The target is a ChrR-like cupin domain-containing protein from Gordonia, possibly just one domain of it: MDTSSVSTAGWDINPDGTADWVPWGEGDLARAKVLASGDDYMLVLVEARAGYRGSPHEHTSTEFSHVLSGRLRNQGIEMTSGGAYVAAIGSRHDDFEALEDATYLSVFRI

The starting binder is a nanobody, numbered sequentially along its chain: QVQLVESGGGLVQVGGSLRLSCVVSGSISIRDTLGWYRQAPGKRREMVADIYMASLTNYAGSVKGRFTISRDNAKKTSYLQMNNVKPEDTGVYYCRLKKLDDYWGQGTQVTVSS

Folding the sequences together gives this model.
Amino acid sequence: MDTSSVSTAGWDINPDGTADWVPWGEGDLARAKVLASGDDYMLVLVEARAGYRGSPHEHTSTEFSHVLSGRLRNQGIEMTSGGAYVAAIGSRHDDFEALEDATYLSVFRI
Amino acid sequence: QVQLVESGGGLVQVGGSLRLSCVVSGSISIRDTLGWYRQAPGKRREMVADIYMASLTNYAGSVKGRFTISRDNAKKTSYLQMNNVKPEDTGVYYCRLKKLDDYWGQGTQVTVSS
């Protein structure tokens, strides 16, 4: 089957993860890019340098995250490559720190 | 006790520019989504732009490349820069703040004239 017979209607494909980096939060210790989005969902790649801390907040949507590399502390628990979590709407997020340079994916709805 | 107050609406010629502002009274966080929606007569309110964290943005396809959303968290303000406006941009523009619930402003009229 050649590519001329395949429909991509309804798809938005980013085949190599190319996107602009923007600041992640305030300060300069983290940056992110939107790898894909739709229906207000965002799939975001975050790069955080050692010492990055997330500001305390309450989740306004279910949030999934997956650690690609590095080491971070999340709600008192250290996470490394392959680690993942889901945070429910209304849950408190008040302990997030990159213990080493770390890269992770997050999926959430804005 | 959250209130959103839009300003900057009015008449603008086709191809022109206009900047809308929305000031939030009460607390906001960069983890809250700020946005702009619009409603033309006889149509449903539609998303125009959203901004999450300092710089993550989302735009309706009809405004990409022409409109820019930004936020100033210190001033508790979001901005919508509208460039190269078209007649279909006419409508009432509403500021949105999403926490657990949605909060809306009262709206500001934008009218694009030829």

Every structure and effect on binding here is a computer prediction, not a measurement.

The binder's CDR1 sets I30 against target G25 and E26 and T33 against target I110, while R31 leans on and hydrogen-bonds to target H57. In CDR2, Y52 meets target F108 and I110, M53 meets target W24, and L56 rests on target V22, W24, V34 and M42. Binder D50 lies near target D40, and K98 in CDR3 hydrogen-bonds to the backbone of target T60. Each candidate changes the parent sequence, meaning the best design so far.

Is R31Q/M53V/L56W predicted to enhance binding to the target?

Result: No, it greatly reduces it. The candidate finds no reliable pose. Glutamine removes the positive charge beside target H57, valine shortens the side chain at target W24, and tryptophan adds bulk over the hydrophobic patch around target V34. Any of these could be responsible.

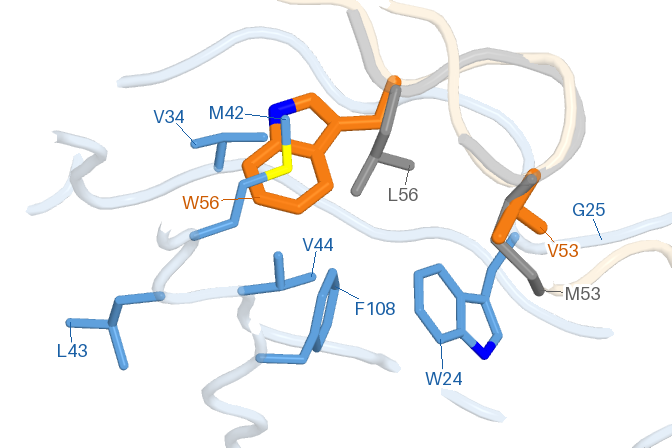
L56W and M53V are laid onto the parent's pose near target W24, V34 and M42, with old side chains gray, new ones orange and target residues blue. The close-ups each come from a single predicted structure, whose polar contacts are dashed; the text goes by what most predictions agree on, which may be fewer bonds.

Up, down, or flat: predicted binding after R31Y?

Result: Up, by a lot. Arginine engaged only target H57. Tyrosine lies against both H57 and target S55 and hydrogen-bonds to the S55 backbone, while binder M53 gains contact with target G25. A rigid ring with a polar tip probably fits here better than a flexible, charged chain. This candidate becomes the parent sequence.

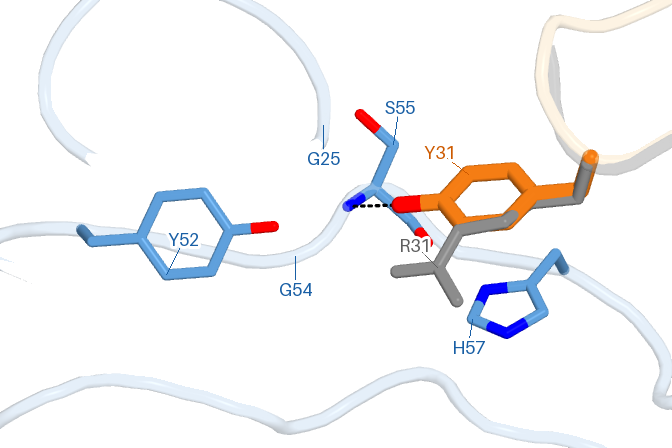
R31Y is shown with target G54, S55 and H57.

Is modelled binding lower or higher after Y31N/L56W/L100N?

Result: Much lower. No dependable pose emerges. The candidate gives up the ring at target S55 and H57, enlarges the side chain facing target V34, and turns the leucine beside target E58 polar. Both candidates carrying W56 lack a pose, but both also change position 31, so tryptophan cannot be singled out.

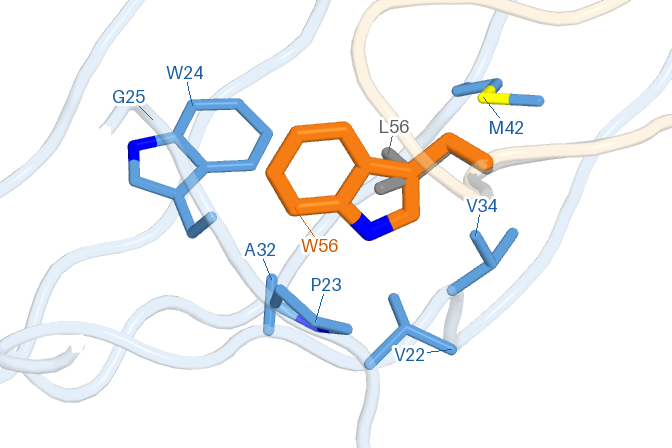
L56W is laid onto the parent's pose among target V22, W24, V34 and M42.

Is Y31A expected to raise, lower, or preserve binding?

Result: It lowers it sharply. This change alone leaves the binder without a settled pose. Alanine's methyl group can replace neither the ring against target H57 nor the hydrogen bond to target S55, which suggests that Y31 anchors the interface.

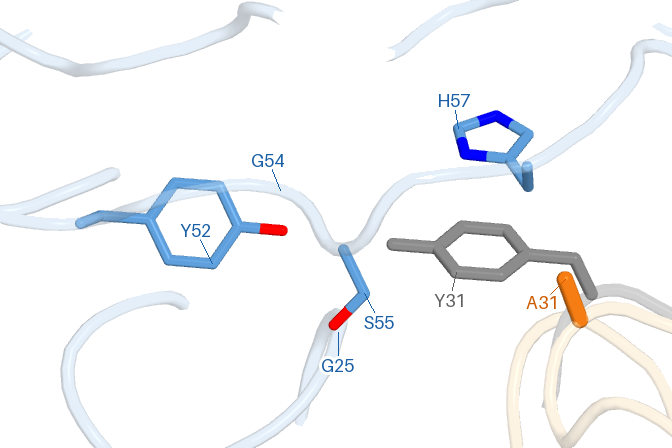
Y31A is laid onto the parent's pose beside target S55 and H57.

Does D50G/L56I show enhanced predicted affinity over the parent sequence?

Result: Yes, enhanced. Glycine removes a negative charge near target D40 and only grazes target I110, where aspartate had rested. Binder N58 now hydrogen-bonds to D40 and touches I110. I56 keeps target V22, W24 and V34 but lets go of M42 and V44. Relieved repulsion is a plausible explanation, though neither change is tried alone. Both carry forward.

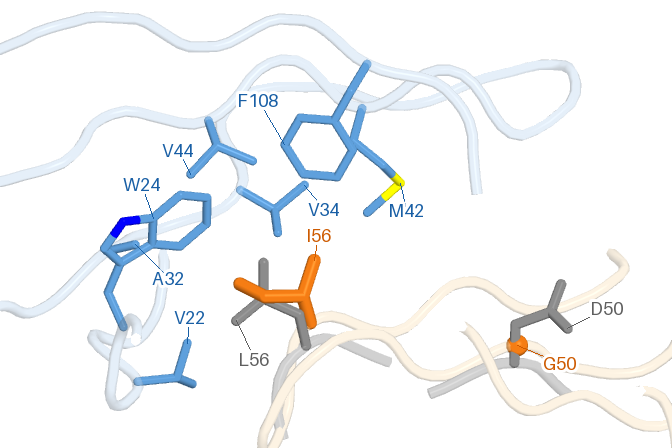
L56I and D50G are shown with target V22, W24, V34 and M42.

In what direction, if any, would Y31V/S55T move predicted binding?

Result: Steeply downward. Valine still touches target H57 but loses target S55. The binder's new T55 stays on target V22 and adds a hydrogen bond to the backbone of target P23. However, binder I30 leaves target G25 and E26, and I56 leaves target V34. The missing tyrosine is the likelier cause.

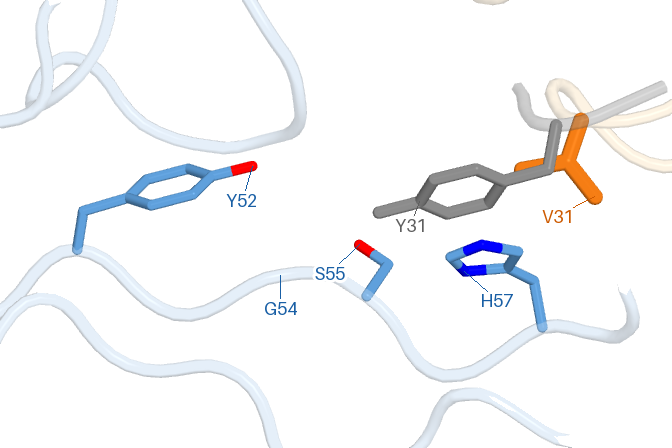
Y31V is shown beside target S55 and H57.

Does M53G/N58R enhance binding in the model?

Result: No, it reduces it substantially. R58 forms a salt bridge with target D40 in place of asparagine's hydrogen bond, and binder K98 hydrogen-bonds to the backbone of target T60. But R58 misses target I110, and glycine abandons methionine's contacts with target W24 and G25. The lost packing may outweigh the new charge pair.

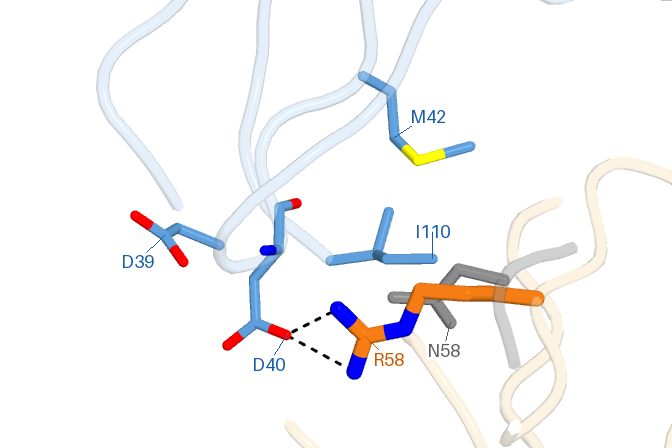
N58R is shown with target D40 and I110.

Up, down, or flat: computed binding after Y31L/I51Q/K98Q?

Result: Far down. The pose becomes uncertain. Leucine has neither an aromatic ring nor a hydroxyl to offer target S55 and H57. The glutamines replace an isoleucine that only brushed target I110 and a lysine resting on target T60, and their share of the loss is unknown.

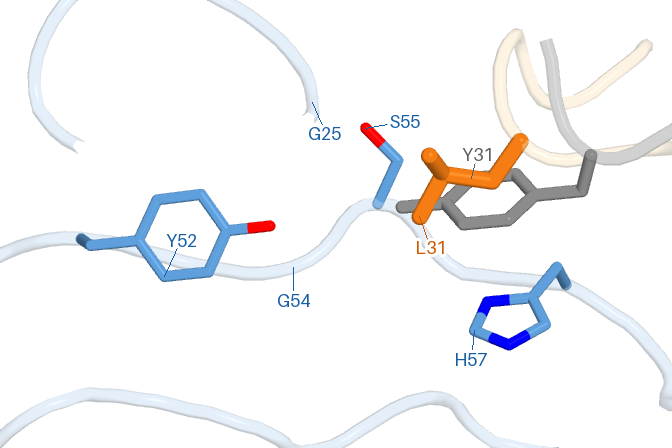
Y31L is shown near target G54, S55 and H57.

Is predicted binding lower or higher after T33S?

Result: Neither; essentially the same. Serine touches target I110 as threonine did, so the methyl group seems dispensable. Binder R96 gains a hydrogen bond to the I110 backbone, while N58 loses its bond to target D40 and I56 slips off target V34. The parent sequence keeps T33.

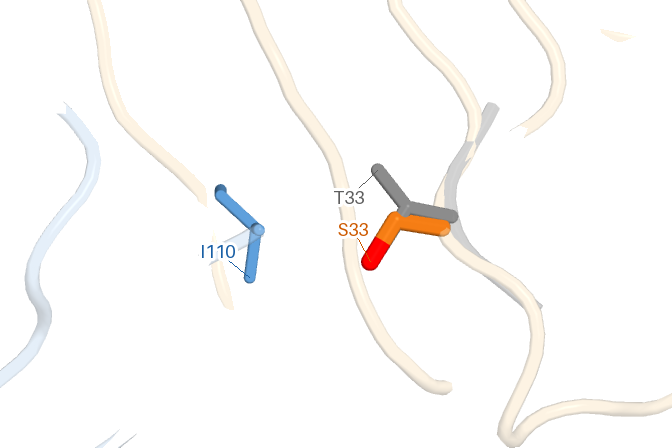
T33S is shown next to target I110.

Does the model say Y31R/L100Y raises, lowers, or preserves binding?

Result: It lowers it greatly. Y100 settles on target I89 and G90, which leucine only skimmed. Arginine at 31, however, touches just target H57, without a hydrogen bond. Undoing the earlier tyrosine gain probably dominates, leaving the value of Y100 open.

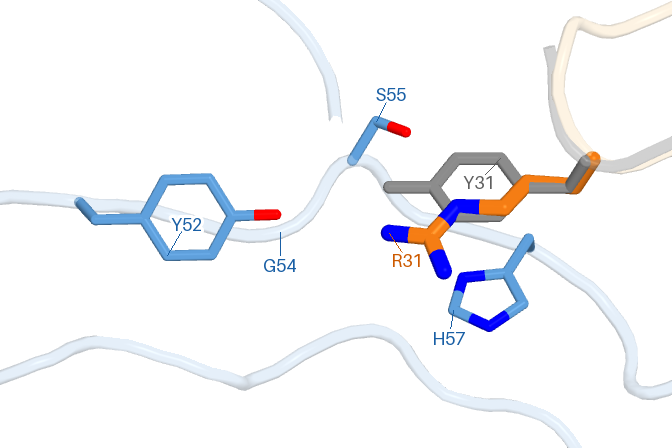
Y31R is shown with target S55 and H57.

Is D32E/L100I/D101T expected to have enhanced affinity over the parent sequence?

Result: Yes, enhanced. I100 sits against target I89 and G90, firming up leucine's glancing contact. E32 just reaches target T60, whereas D32 had no lasting contact, and position 101 stays clear of the target before and after. The hydrophobic fit of I100 is the most visible explanation, but it is not isolated. All three changes join the parent sequence.

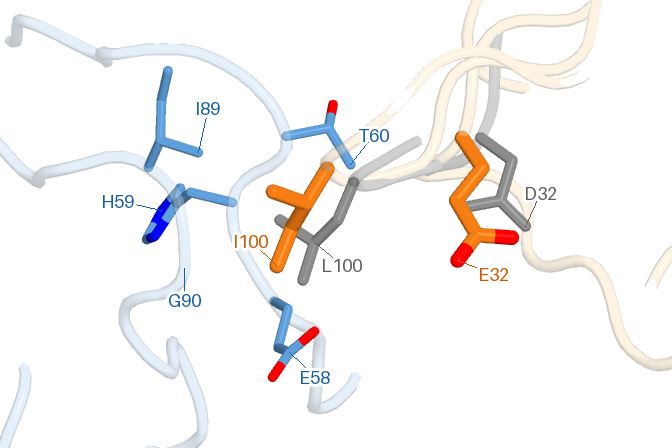
L100I and D32E are shown with target T60, I89 and G90.

In what direction, if any, would Y31G/I56L shift modelled binding?

Result: Sharply downward. G31 makes a backbone hydrogen bond to target T60 but gives up target S55 and H57. L56 leaves target W24, keeps V34 and reaches M42 and F108. Binder K98 gains target I110, while M53 loses target G25 and N58 loses target D40 and I110. Without its tyrosine, the binder seems to sit differently.

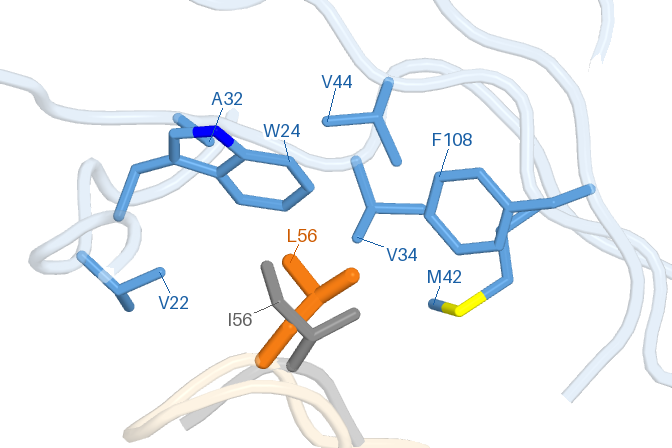
I56L is shown among target W24, V34, M42 and F108.

Is Y31E/G50P predicted to enhance binding?

Result: No, it reduces it considerably. Glutamate touches target H57 but not target S55. Proline presses on target I110, and binder N58 loses both I110 and target D40. Binder K98 picks up I110, and I56 replaces the binder's S55 on target V22. Proline might crowd N58, but losing Y31 could explain the drop by itself.

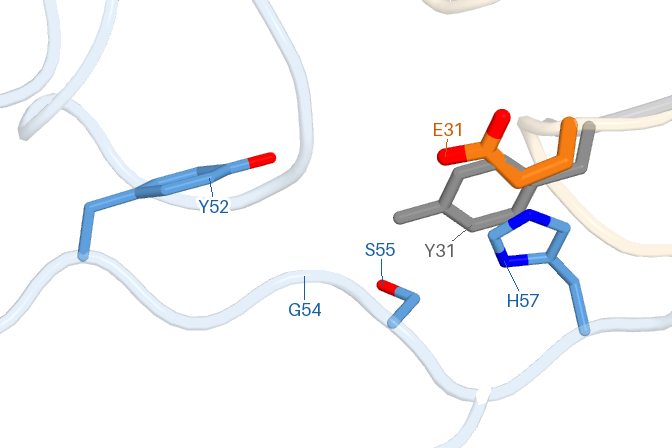
Y31E is shown beside target S55 and H57.

Up, down, or flat: expected binding after I51Y?

Result: Down, and by a wide margin. Isoleucine only grazed target I110, and tyrosine makes no lasting contact. Binder N58 loses I110, while K98 gains it and A54 meets target P23. These shifts hardly explain so large a loss. Position 51 usually points into a nanobody's core, so the bulkier ring may disturb CDR2.

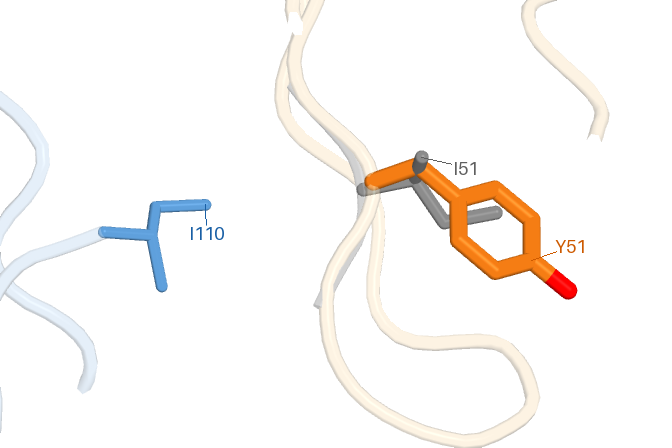
I51Y is shown with target I110.

Is computed binding lower or higher after Y31R/E32Y/I100E?

Result: Far lower. R31 keeps only target H57, and E100 leaves target I89 and G90, a nonpolar spot that seems ill suited to a charge. Y32 rests on target T60 and binder R96 bonds to the backbone of target I110, but binder I30 loses target E26 and binder Y52 loses target W24. The blame cannot be divided among the changes.

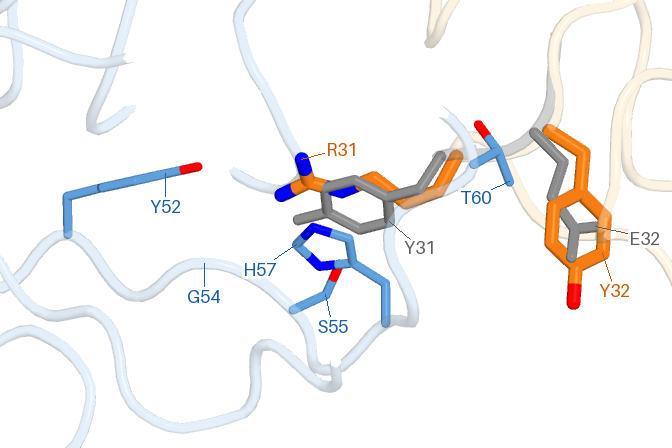
Y31R and E32Y are shown with target S55, H57 and T60.

Is E32Y by itself predicted to raise, lower, or preserve binding?

Result: It lowers it heavily. Glutamate's light touch on target T60 disappears, and this time tyrosine finds no stable partner. That small difference does not explain the result, though an effect on the shape of CDR1 is possible.

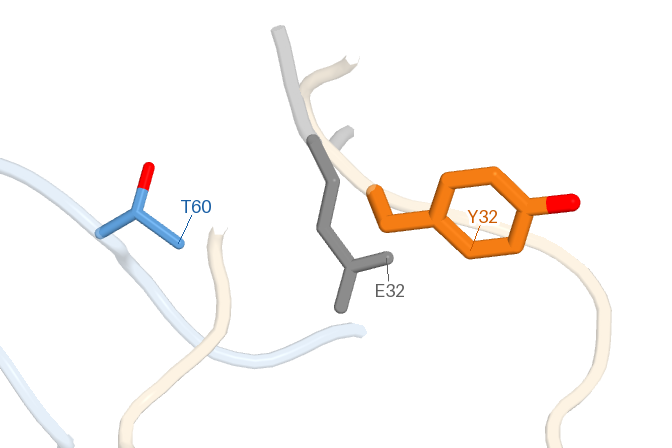
E32Y is shown near target T60.

Does Y31G/I56L/I100L show enhanced modelled affinity over the parent sequence?

Result: No, greatly diminished. G31 only skims target H57, E58 and T60. L56 again trades target W24 for M42 and F108, and L100 moves from target I89 and G90 to E58. Binder S55 swaps target V22 for a hydrogen bond to the backbone of target P23, M53 loses target G25, and N58 loses its bond to target D40. Both leucines were present in earlier parent sequences, so glycine is the main suspect.

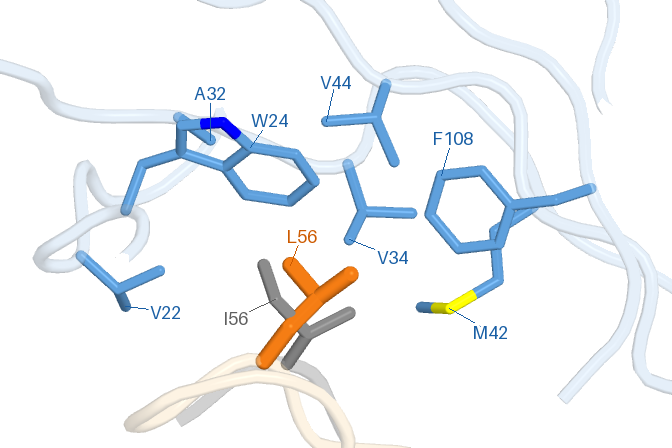
I56L is shown with target W24, V34, M42 and F108.

The best design carries R31Y/D32E/D50G/L56I/L100I/D101T. It has a confidently modelled interface and is predicted to bind far better than the start: QVQLVESGGGLVQVGGSLRLSCVVSGSISIYETLGWYRQAPGKRREMVAGIYMASITNYAGSVKGRFTISRDNAKKTSYLQMNNVKPEDTGVYYCRLKKITDYWGQGTQVTVSS

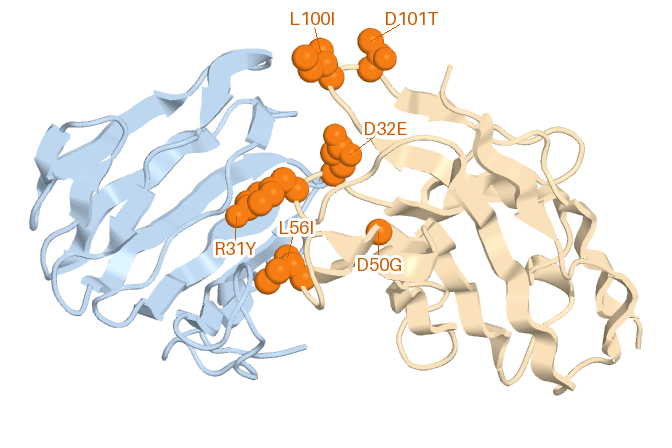
The final complex has the target in pale blue, the binder in pale orange and the side chains that differ from the start as orange spheres.

Above all, the predictions favor tyrosine at binder position 31, lying on target H57 and hydrogen-bonding to the backbone of target S55. Every candidate that replaces it fares far worse, although only alanine and the original arginine are compared with it in isolation.

They also favor a broad, largely hydrophobic face, with binder Y52, M53 and I56 covering target W24 and nearby G25, V34, F108 and I110. Binder I30 rests on target G25 and E26, K98 on target T60, and I100 offers a branched, nonpolar side chain to target I89 and G90. Near target D40, the preferred arrangement is a small, uncharged residue at binder position 50 with N58 supplying a hydrogen bond. Position 33 accepts threonine or serine against target I110.

The predictions argue against tyrosine at binder positions 32 and 51, even though the residues it replaces hardly touch the target. With less certainty, because these were only changed in combination, they also disfavor an acid at 50 or 100, glycine at 53 and tryptophan at 56.